Reading side-chain changes in a minibinder for a carboxymuconolactone decarboxylase-like protein

The target is a carboxymuconolactone decarboxylase-like domain-containing protein from an Actinomycetes bacterium, possibly one domain of it: MDDRPLRIAAQQPDEWSDATRAELGGVVATGGSTRPVHLPGVIAHHPTLLAPYLVWAKAIALHGVLAPRDNALLALRTAVRMHSSFEWGVHADSAPTRAGLRSDELDAVGVGPSDSSWSPRDRALLQAADELHDEGSIRDLTWLSLDHDHDDAAKLEIVFVVGHYTMLSMVANSSGVPAEAHWRTLPHGS

The starting design is a helical minibinder of 64 residues: MTYAEELIAEFRKMFEEAKEEGKPDPETILANLFFYFLQQYGLDEEEYDEFYEAYLDALDEEDD

Co-folded model of the target and the binder:
């Protein structure tokens, strides 16, 4: 279980400024005032960054060329490398339904690209996430492996997705926002 | 409206807006949007079930 202290609590809907409420929609109007939004509620402490963040987050979600499985593998491996129980939990809880990831594949993400069960395509994505984390760049052999299945737009998106979830993992880790109790836990206890 | 009903209403609004922008196919938009909402909002088991059913209903409507 992650024991990071709470430092910046996600703003609850009854704490939102009018600007924050406009950005996060009307979701709070009839729902319970205690139902948290996740990281957008933490980011709402900085209202002038919230709007551009949401524009970017929507673009990553809606305008990318990566398949949902590719996106999920990158996000999950990034959460492992960043030791973020929050980011792992939010992506892993629904990954089987939305991205087609089985429970054994979620375990294998924790092991990483060395797990023998990965196809060459999936291994290259996990390897890229690890190299971006460790080096800030993708190595030549991994880049060539990615070329098999991904054009330049997709390879740029791979870099952006890893960067995006690295940034969100840093926010979650530094703010101490807790993972929900029913989410899957980090596979290595990180 | 319940919390789940608010989320479903916003989900459908964003779906219709994304369709108007000439995105790939509606099924891909729905899958990506479903995942996006689960990233942003906490849901208990019953709320998740309601939201998932709304996603399946939207898929079925696009399939005619």
């Amino acid at each position: 279980m992650d024991d990071r202290p709470l430092r910046i609590a996600a703003q609850q809907p009854d704490e939102w400024s009018d600007a924050t409420r406009a950005e996060l929609g009307g979701v709070v109007a009839t729902g319970g005032s205690t139902r948290p939004v996740h990281l957008p509620g933490v980011i709402a402490h900085h209202p002038t960054l919230l709007a551009p963040y949401l524009v970017w987050a929507k673009a990553i979600a809606l305008h990318g060329v990566l398949a949902p499985r590719d996106n999920a593998l990158l996000a999950l491996r990034t959460a492992v490398r960043m030791h973020s129980s929050f980011e792992w939990g939010v992506h892993a809880d629904s990954a089987p339904t939305r991205a087609g990831l089985r429970s054994d594949e979620l375990d294998a993400v924790g092991v990483g690209p060395s797990d023998s069960s990965w196809s060459p395509r999936d291994r290259a994505l996990l390897q890229a996430a690890d190299e971006l984390h460790d080096e800030g760049s993708i190595r030549d052999l991994t880049w060539l492996s990615l070329d098999h299945d991904h054009d330049d737009a997709a390879k740029l998106e791979i870099v952006f997705v890893v960067g995006h979830y690295t940034m969100l993992s840093m926010v979650a880790n530094s703010s101490g926002v807790p993972a929900e109790a029913h989410w899957r836990t980090l596979p290595h206890g990180s | 409206m319940t919390y789940a009903e608010e989320l479903i209403a916003e989900f459908r609004k964003m779906f219709e807006e994304a369709k108007e922008e000439g995105k790939p196919d509606p099924e891909t938009i729905l899958a990506n949007l479903f995942f996006y909402f689960l990233q942003q909002y906490g849901l208990d088991e019953e709320e998740y079930d309601e939201f998932y059913e709304a996603y399946l209903d939207a898929l079925d409507e696009e399939d005619d």

The site on the target combines helices and loops. It includes the stretch from V27 to P40, helical residues around K58, L62 and P68, a helical surface from V90 to R98, and Y165, E180 and H182 farther along the chain. All structures and changes in binding described here come from computation, and none has been observed in an experiment.

Each mutant is made from the current lead, the best design so far, and compared with it. Replacements always refer to the binder. We begin with the starting design, which has no reliable modelled position on the target.

The first mutant combines E6D and L7M in helix 1, L43F in a loop and E47M in helix 3. It is predicted to impair binding. Neither design docks convincingly, so contacts cannot explain the decline, and the starting design stays.

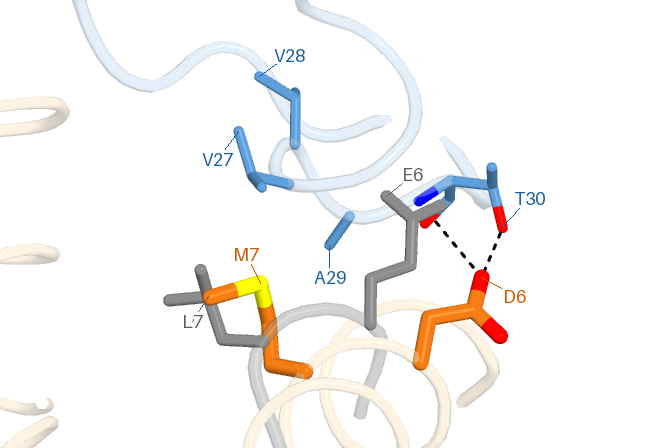
E6D and L7M near target V27 to T30, with the old binder laid onto the new pose, old side chains in gray, new ones in orange and target residues in blue. Throughout, dashed lines are the polar contacts of just the one model drawn; the discussion ignores those that don't recur across predictions.

N32Y and Q40W, both in helix 2, are predicted to leave binding about the same. Large aromatic rings replace two amides and offer more surface to bury, but the binder still has no dependable pose. The pair is dropped.

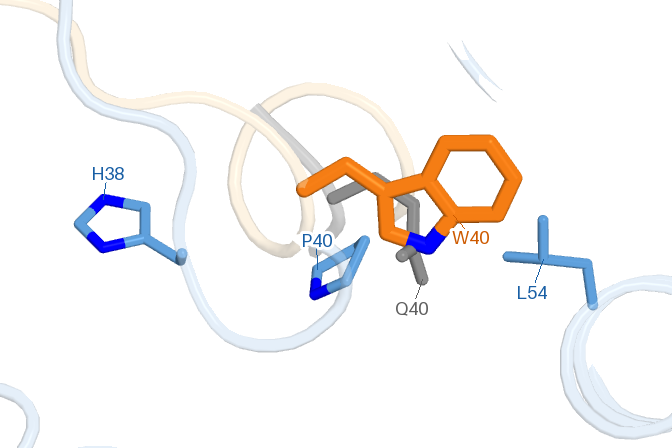
Q40W with target H38, P40 and L54.

With Y41F in the loop and E47D in helix 3, predicted binding again hardly moves. One replacement removes a hydroxyl and the other shortens an acid. The placement remains uncertain, and neither is kept.

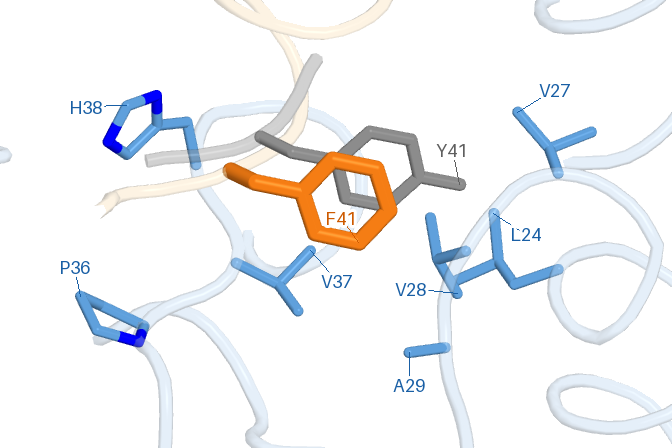
Y41F with target V27, V28, V37, H38 and nearby residues.

Pairing E47D with Y52F, also in helix 3, makes no appreciable predicted difference. Position 52 stays aromatic, there is still no trustworthy interface to inspect, and the starting design remains the current lead.

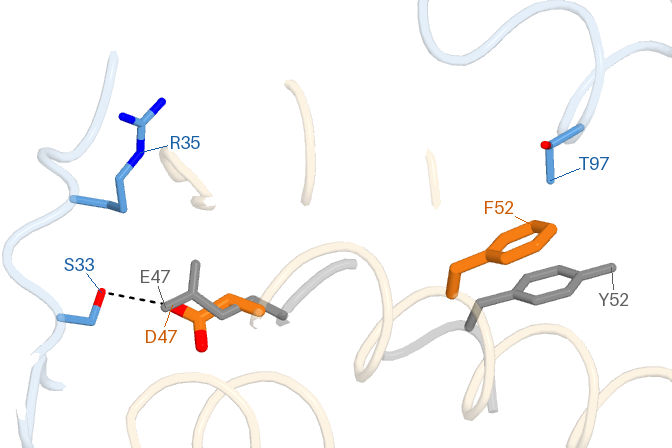
Y52F and E47D with target S33, R35 and T97.

Y52E alone is predicted to improve binding. The binder now takes up a credible pose, in which E52 lies against target T97 and hydrogen bonds to it. A carboxylate is a good acceptor for a threonine hydroxyl, so this pairing may help fix the position of helix 3, as neither aromatic residue did. This mutant becomes the current lead.

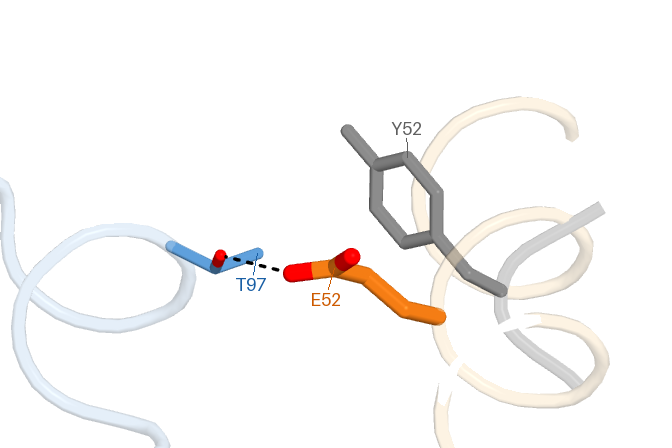
Y52E with target T97.

Next come F34Y and F35S in helix 2, which together are predicted to improve binding. F34 rested against target S94 and T97, whereas Y34 only grazes these and R98. F35 spread across target V90, H91, R98 and Y165, while the small S35 meets only R98. Binder L56 also gains contact with target T97.

Notice that the edited positions lose packing, yet the design does better. Perhaps a smaller, polar side chain lets the helix settle more comfortably against this largely polar surface, although the pair cannot tell us which replacement matters. Both are carried forward.

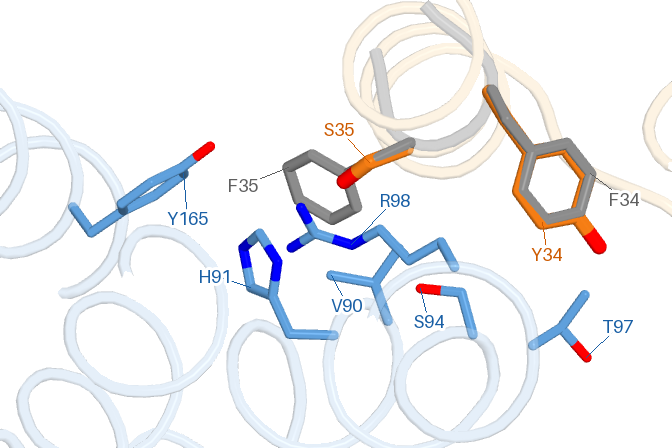
F35S and F34Y with target V90, H91, S94, T97, R98 and Y165.

E21D in helix 1, together with I29M, A31R and Q39I in helix 2, is predicted to impair binding severely. Positions 21 and 29 touch the target only lightly before and after. R31 keeps the alanine's contact with target P68, reaches R98, and adds hydrogen bonds to the backbone of T97 and R98. I39 retains the backbone hydrogen bond to target H38 and the packing with V90 and H91, but loses the glutamine's contact and hydrogen bond with Y165.

Elsewhere, binder L38 meets target S94, while binder E45 and Y55 leave target H182 and R98, respectively. The lost Y165 bond is a plausible cost, as is placing an arginine beside another arginine, but the causes cannot be separated. The current lead stands.

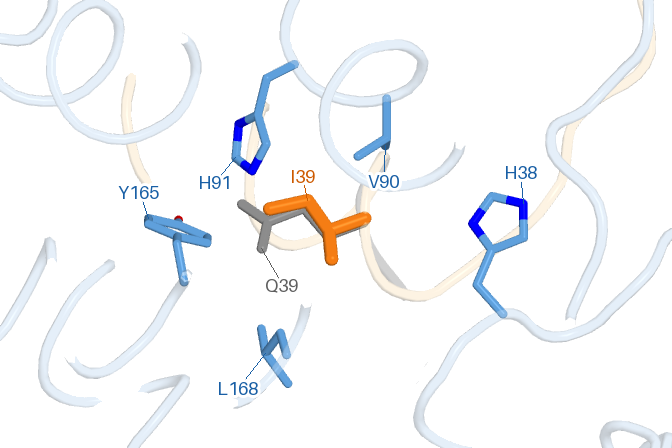
Q39I with target H38, V90, H91, Y165 and L168.

For A31L in helix 2 with Y55Q in helix 3, the prediction is a large impairment of binding. In the current lead, A31 sits against target P68 and Y55 lies over target T97 and R98. The mutant no longer has a reliable pose. Leucine may crowd a space that fits alanine, or glutamine may be a poor substitute for the broad tyrosine ring. Both are discarded.

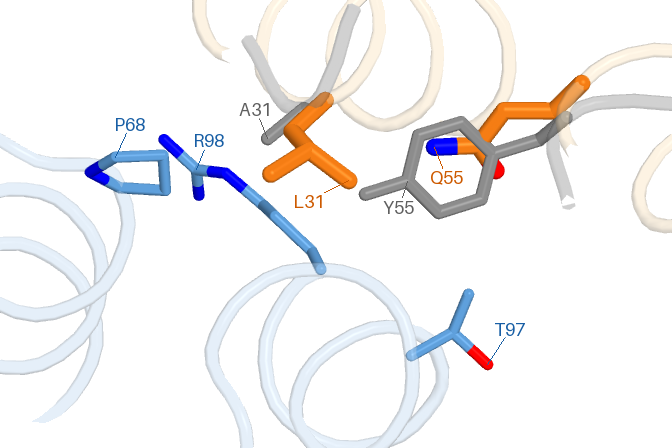
A31L and Y55Q with target P68, T97 and R98.

E6D and M14E, in helix 1, leave predicted binding essentially unchanged. E6 brushed target V27 to T30, and D6 hydrogen bonds to the backbone of A29. E14 trades the methionine's packing against target K58 for a salt bridge with it, while binder Y36 loses touch with target A61. New polar bonds must repay the cost of displacing water, which may be why these bring no net gain. They are not retained.

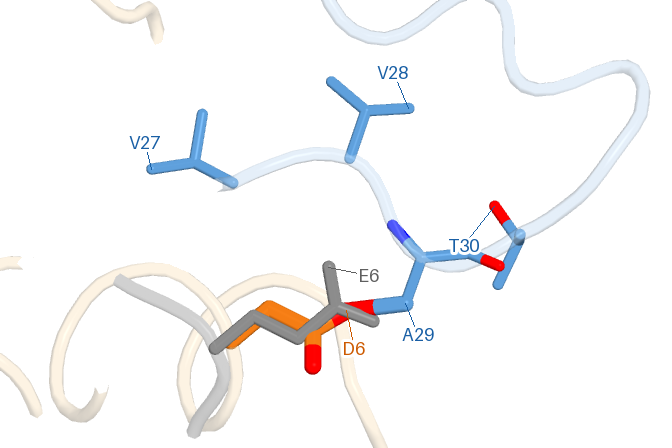
E6D with target V27, V28, A29 and T30.

L43M in the loop and Y48K in helix 3 are predicted to improve binding. Position 43 hydrogen bonds to target E180 through its backbone with either side chain. Position 48 changes partners: the tyrosine leaned on target H182, whereas the lysine forms a salt bridge with D93 and a hydrogen bond to its backbone. Binder N32 also gains a hydrogen bond to target R98, and binder L38 gains a backbone hydrogen bond to target H38 and contact with S94.

A long, positive side chain suits the acidic D93, making lysine the likelier contributor, though it is not tested alone here. The double mutant is the new current lead.

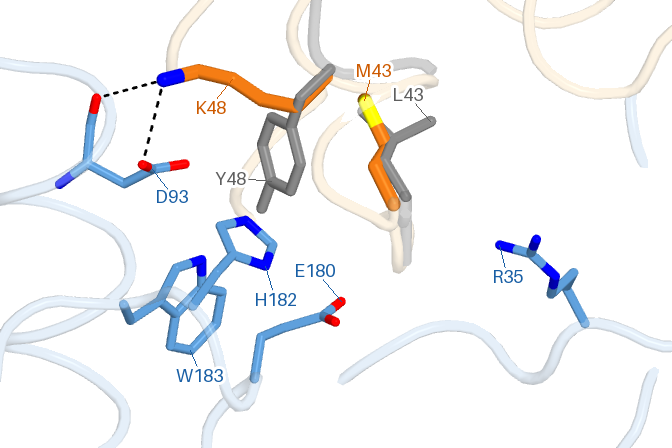
Y48K and L43M with target R35, D93, E180, H182 and W183.

Combining E21R in helix 1, P24K in the following loop, and K48V and E52D in helix 3 is predicted to impair binding greatly. R21 loses a faint contact with target H63. Unlike the proline, K24 reaches target L62, H63 and G64, with a hydrogen bond to the G64 backbone. However, V48 cannot form the salt bridge with target D93, and the shorter D52 merely skims target T97 without a hydrogen bond.

Binder T28, N32 and L56 also lose their links to target P68, R98 and T97, respectively. The new contacts at position 24 probably cannot make up for loosening helix 3. The current lead is unchanged.

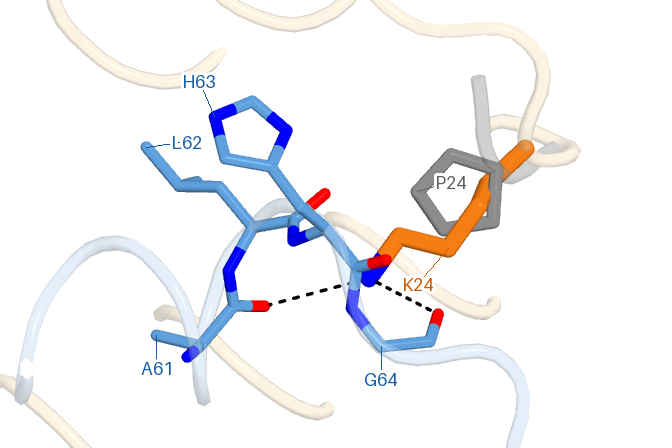
P24K with target A61, L62, H63 and G64.

On its own, K48S is predicted to impair binding sharply. The salt bridge and hydrogen bond to target D93 disappear, and the binder adopts a different pose, with S48 beside target G26. Serine is polar, but it has neither the reach nor the charge of lysine. This single replacement suggests that the D93 pairing helps hold the whole binder in place, and K48 stays.

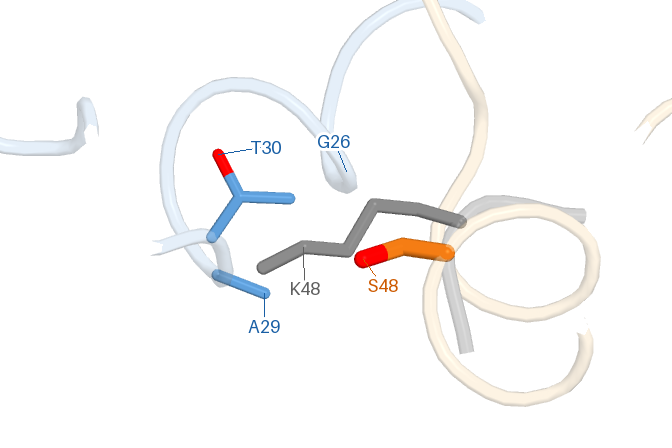
K48S with target G26, A29 and T30, the old binder laid onto the new pose.

Restoring phenylalanine with S35F causes a large predicted impairment of binding. The serine touched only target R98, while the ring again covers V90, H91, R98 and Y165. Binder A18 gains contact with target L62, and binder E21 gains a hydrogen bond to target H63. Yet binder Q39 loses its packing with target H91 and Y165, along with its hydrogen bond to Y165.

Positions 35 and 39 are one helical turn apart, so the ring probably takes space that the glutamine needs. This isolates the value of serine over phenylalanine in the current lead, and S35 is kept.

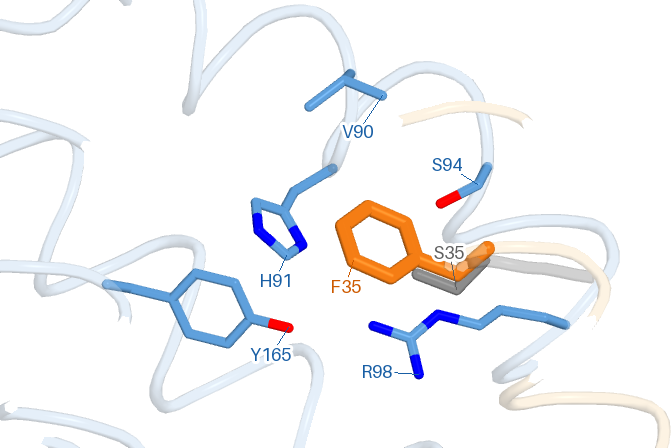
S35F with target V90, H91, S94, R98 and Y165.

E10M in helix 1 and I29M in helix 2 are predicted to impair binding markedly. Position 10 swaps a slight contact with target G26 for one with L62, and position 29 loses its own light touch on L62. The pose shifts, and binder Y41 comes away from target V27. Such marginal contacts do little to explain so large a change, though altered packing between the binder's helices is possible. The mutant is set aside.

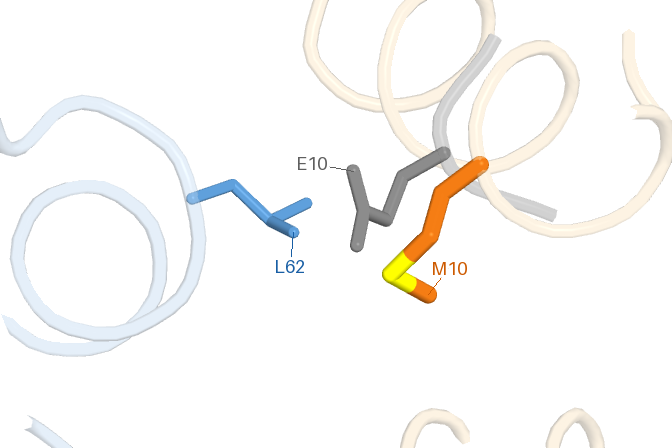
E10M with target L62, the old binder laid onto the new pose.

The next mutant carries A18L in helix 1, L38H and Q40L in helix 2, and G42P in the loop, and it is predicted to improve binding. L18 remains peripheral, brushing target L62 and now H63. Binder H38 keeps the leucine's contact with target S94 and its backbone hydrogen bond to target H38. L40 preserves the glutamine's backbone pairing with target H38 and contact with P40, and also reaches V37. Where G42 made only glancing contacts, P42 nestles against target P36, V37 and H38.

Elsewhere, the hydrogen bond to target R98 passes from binder N32 to S35, and binder N32 and Y36 move onto target L62, leaving A61 and A57, respectively. Leucine and proline suit a patch of valine and proline, and P42 may also stiffen the binder's loop. The credit belongs to the group, which becomes the current lead.

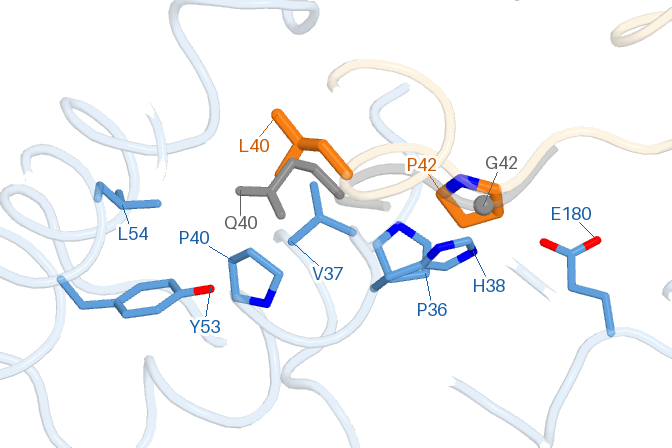
G42P and Q40L with target P36, V37, H38, P40 and nearby residues.

L40N in helix 2 with E47M in helix 3 is predicted to impair binding. N40 keeps the backbone pairing with target H38 but loses the leucine's packing against V37 and P40. M47 gives up the glutamate's salt bridge with target R35 and finds no lasting partner. Binder Y41 gains a hydrogen bond to the backbone of target V28, which apparently does not compensate. Either loss could account for the decline, and neither replacement is kept.

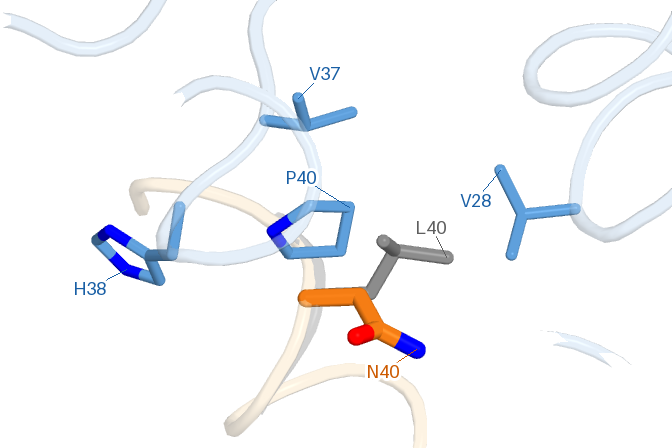
L40N with target V28, V37, H38 and P40.

The single replacement L7A, in helix 1, is predicted to impair binding. Neither side chain touches the target consistently, and binder Y41 even gains a backbone hydrogen bond to target H38. The contacts do not explain this result. Leucine may support the binder's own fold, and it is retained.

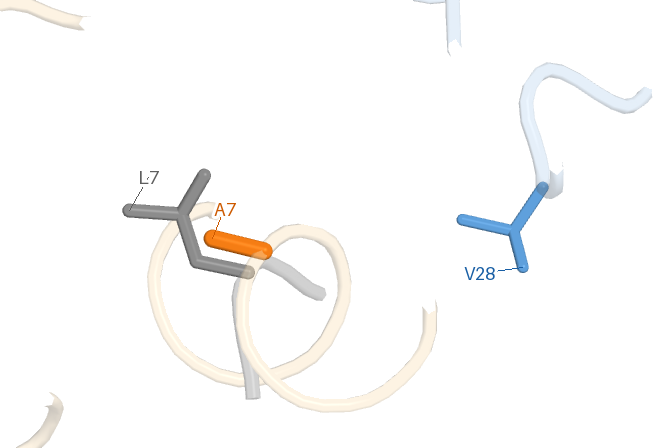
L7A with target V28.

The best design overall carries A18L, F34Y, F35S, L38H, Q40L, G42P, L43M, Y48K and Y52E. It has a confidently modelled interface and is predicted to bind far better than the start: MTYAEELIAEFRKMFEELKEEGKPDPETILANLYSYFHQLYPMDEEEKDEFEEAYLDALDEEDD

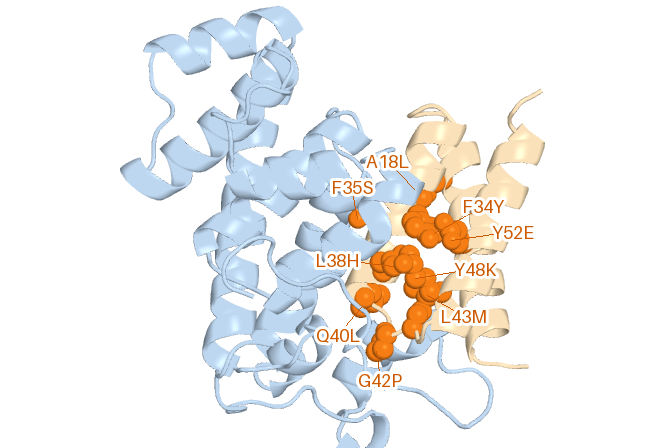
The final complex, with the target in pale blue, the binder in pale orange and side chains that differ from the start as orange spheres.

For this target, the predictions favor polar side chains with enough reach on helix 3: binder K48 for target D93 and binder E52 for target T97. On helix 2 they favor a small serine at 35, which bonds to target R98 and seems to leave room for binder Q39 to meet target H91 and Y165. These choices at 35, 48 and 52 have the firmest support, because each is tested by a single replacement.

With evidence only from combined replacements, the predictions also favor nonpolar L40 and P42 against the target's P36 to P40 stretch, an acidic E47 opposite target R35, a small A31 beside target P68, and an aromatic Y55 over target T97. The binder's backbone at 38 to 40 and at 43 completes the interface by bonding to target H38, E180 and H182. The predictions argue against a bulky ring at 35, a short uncharged residue at 48, trimming L7 to alanine, and adding contacts that displace those already holding the pose.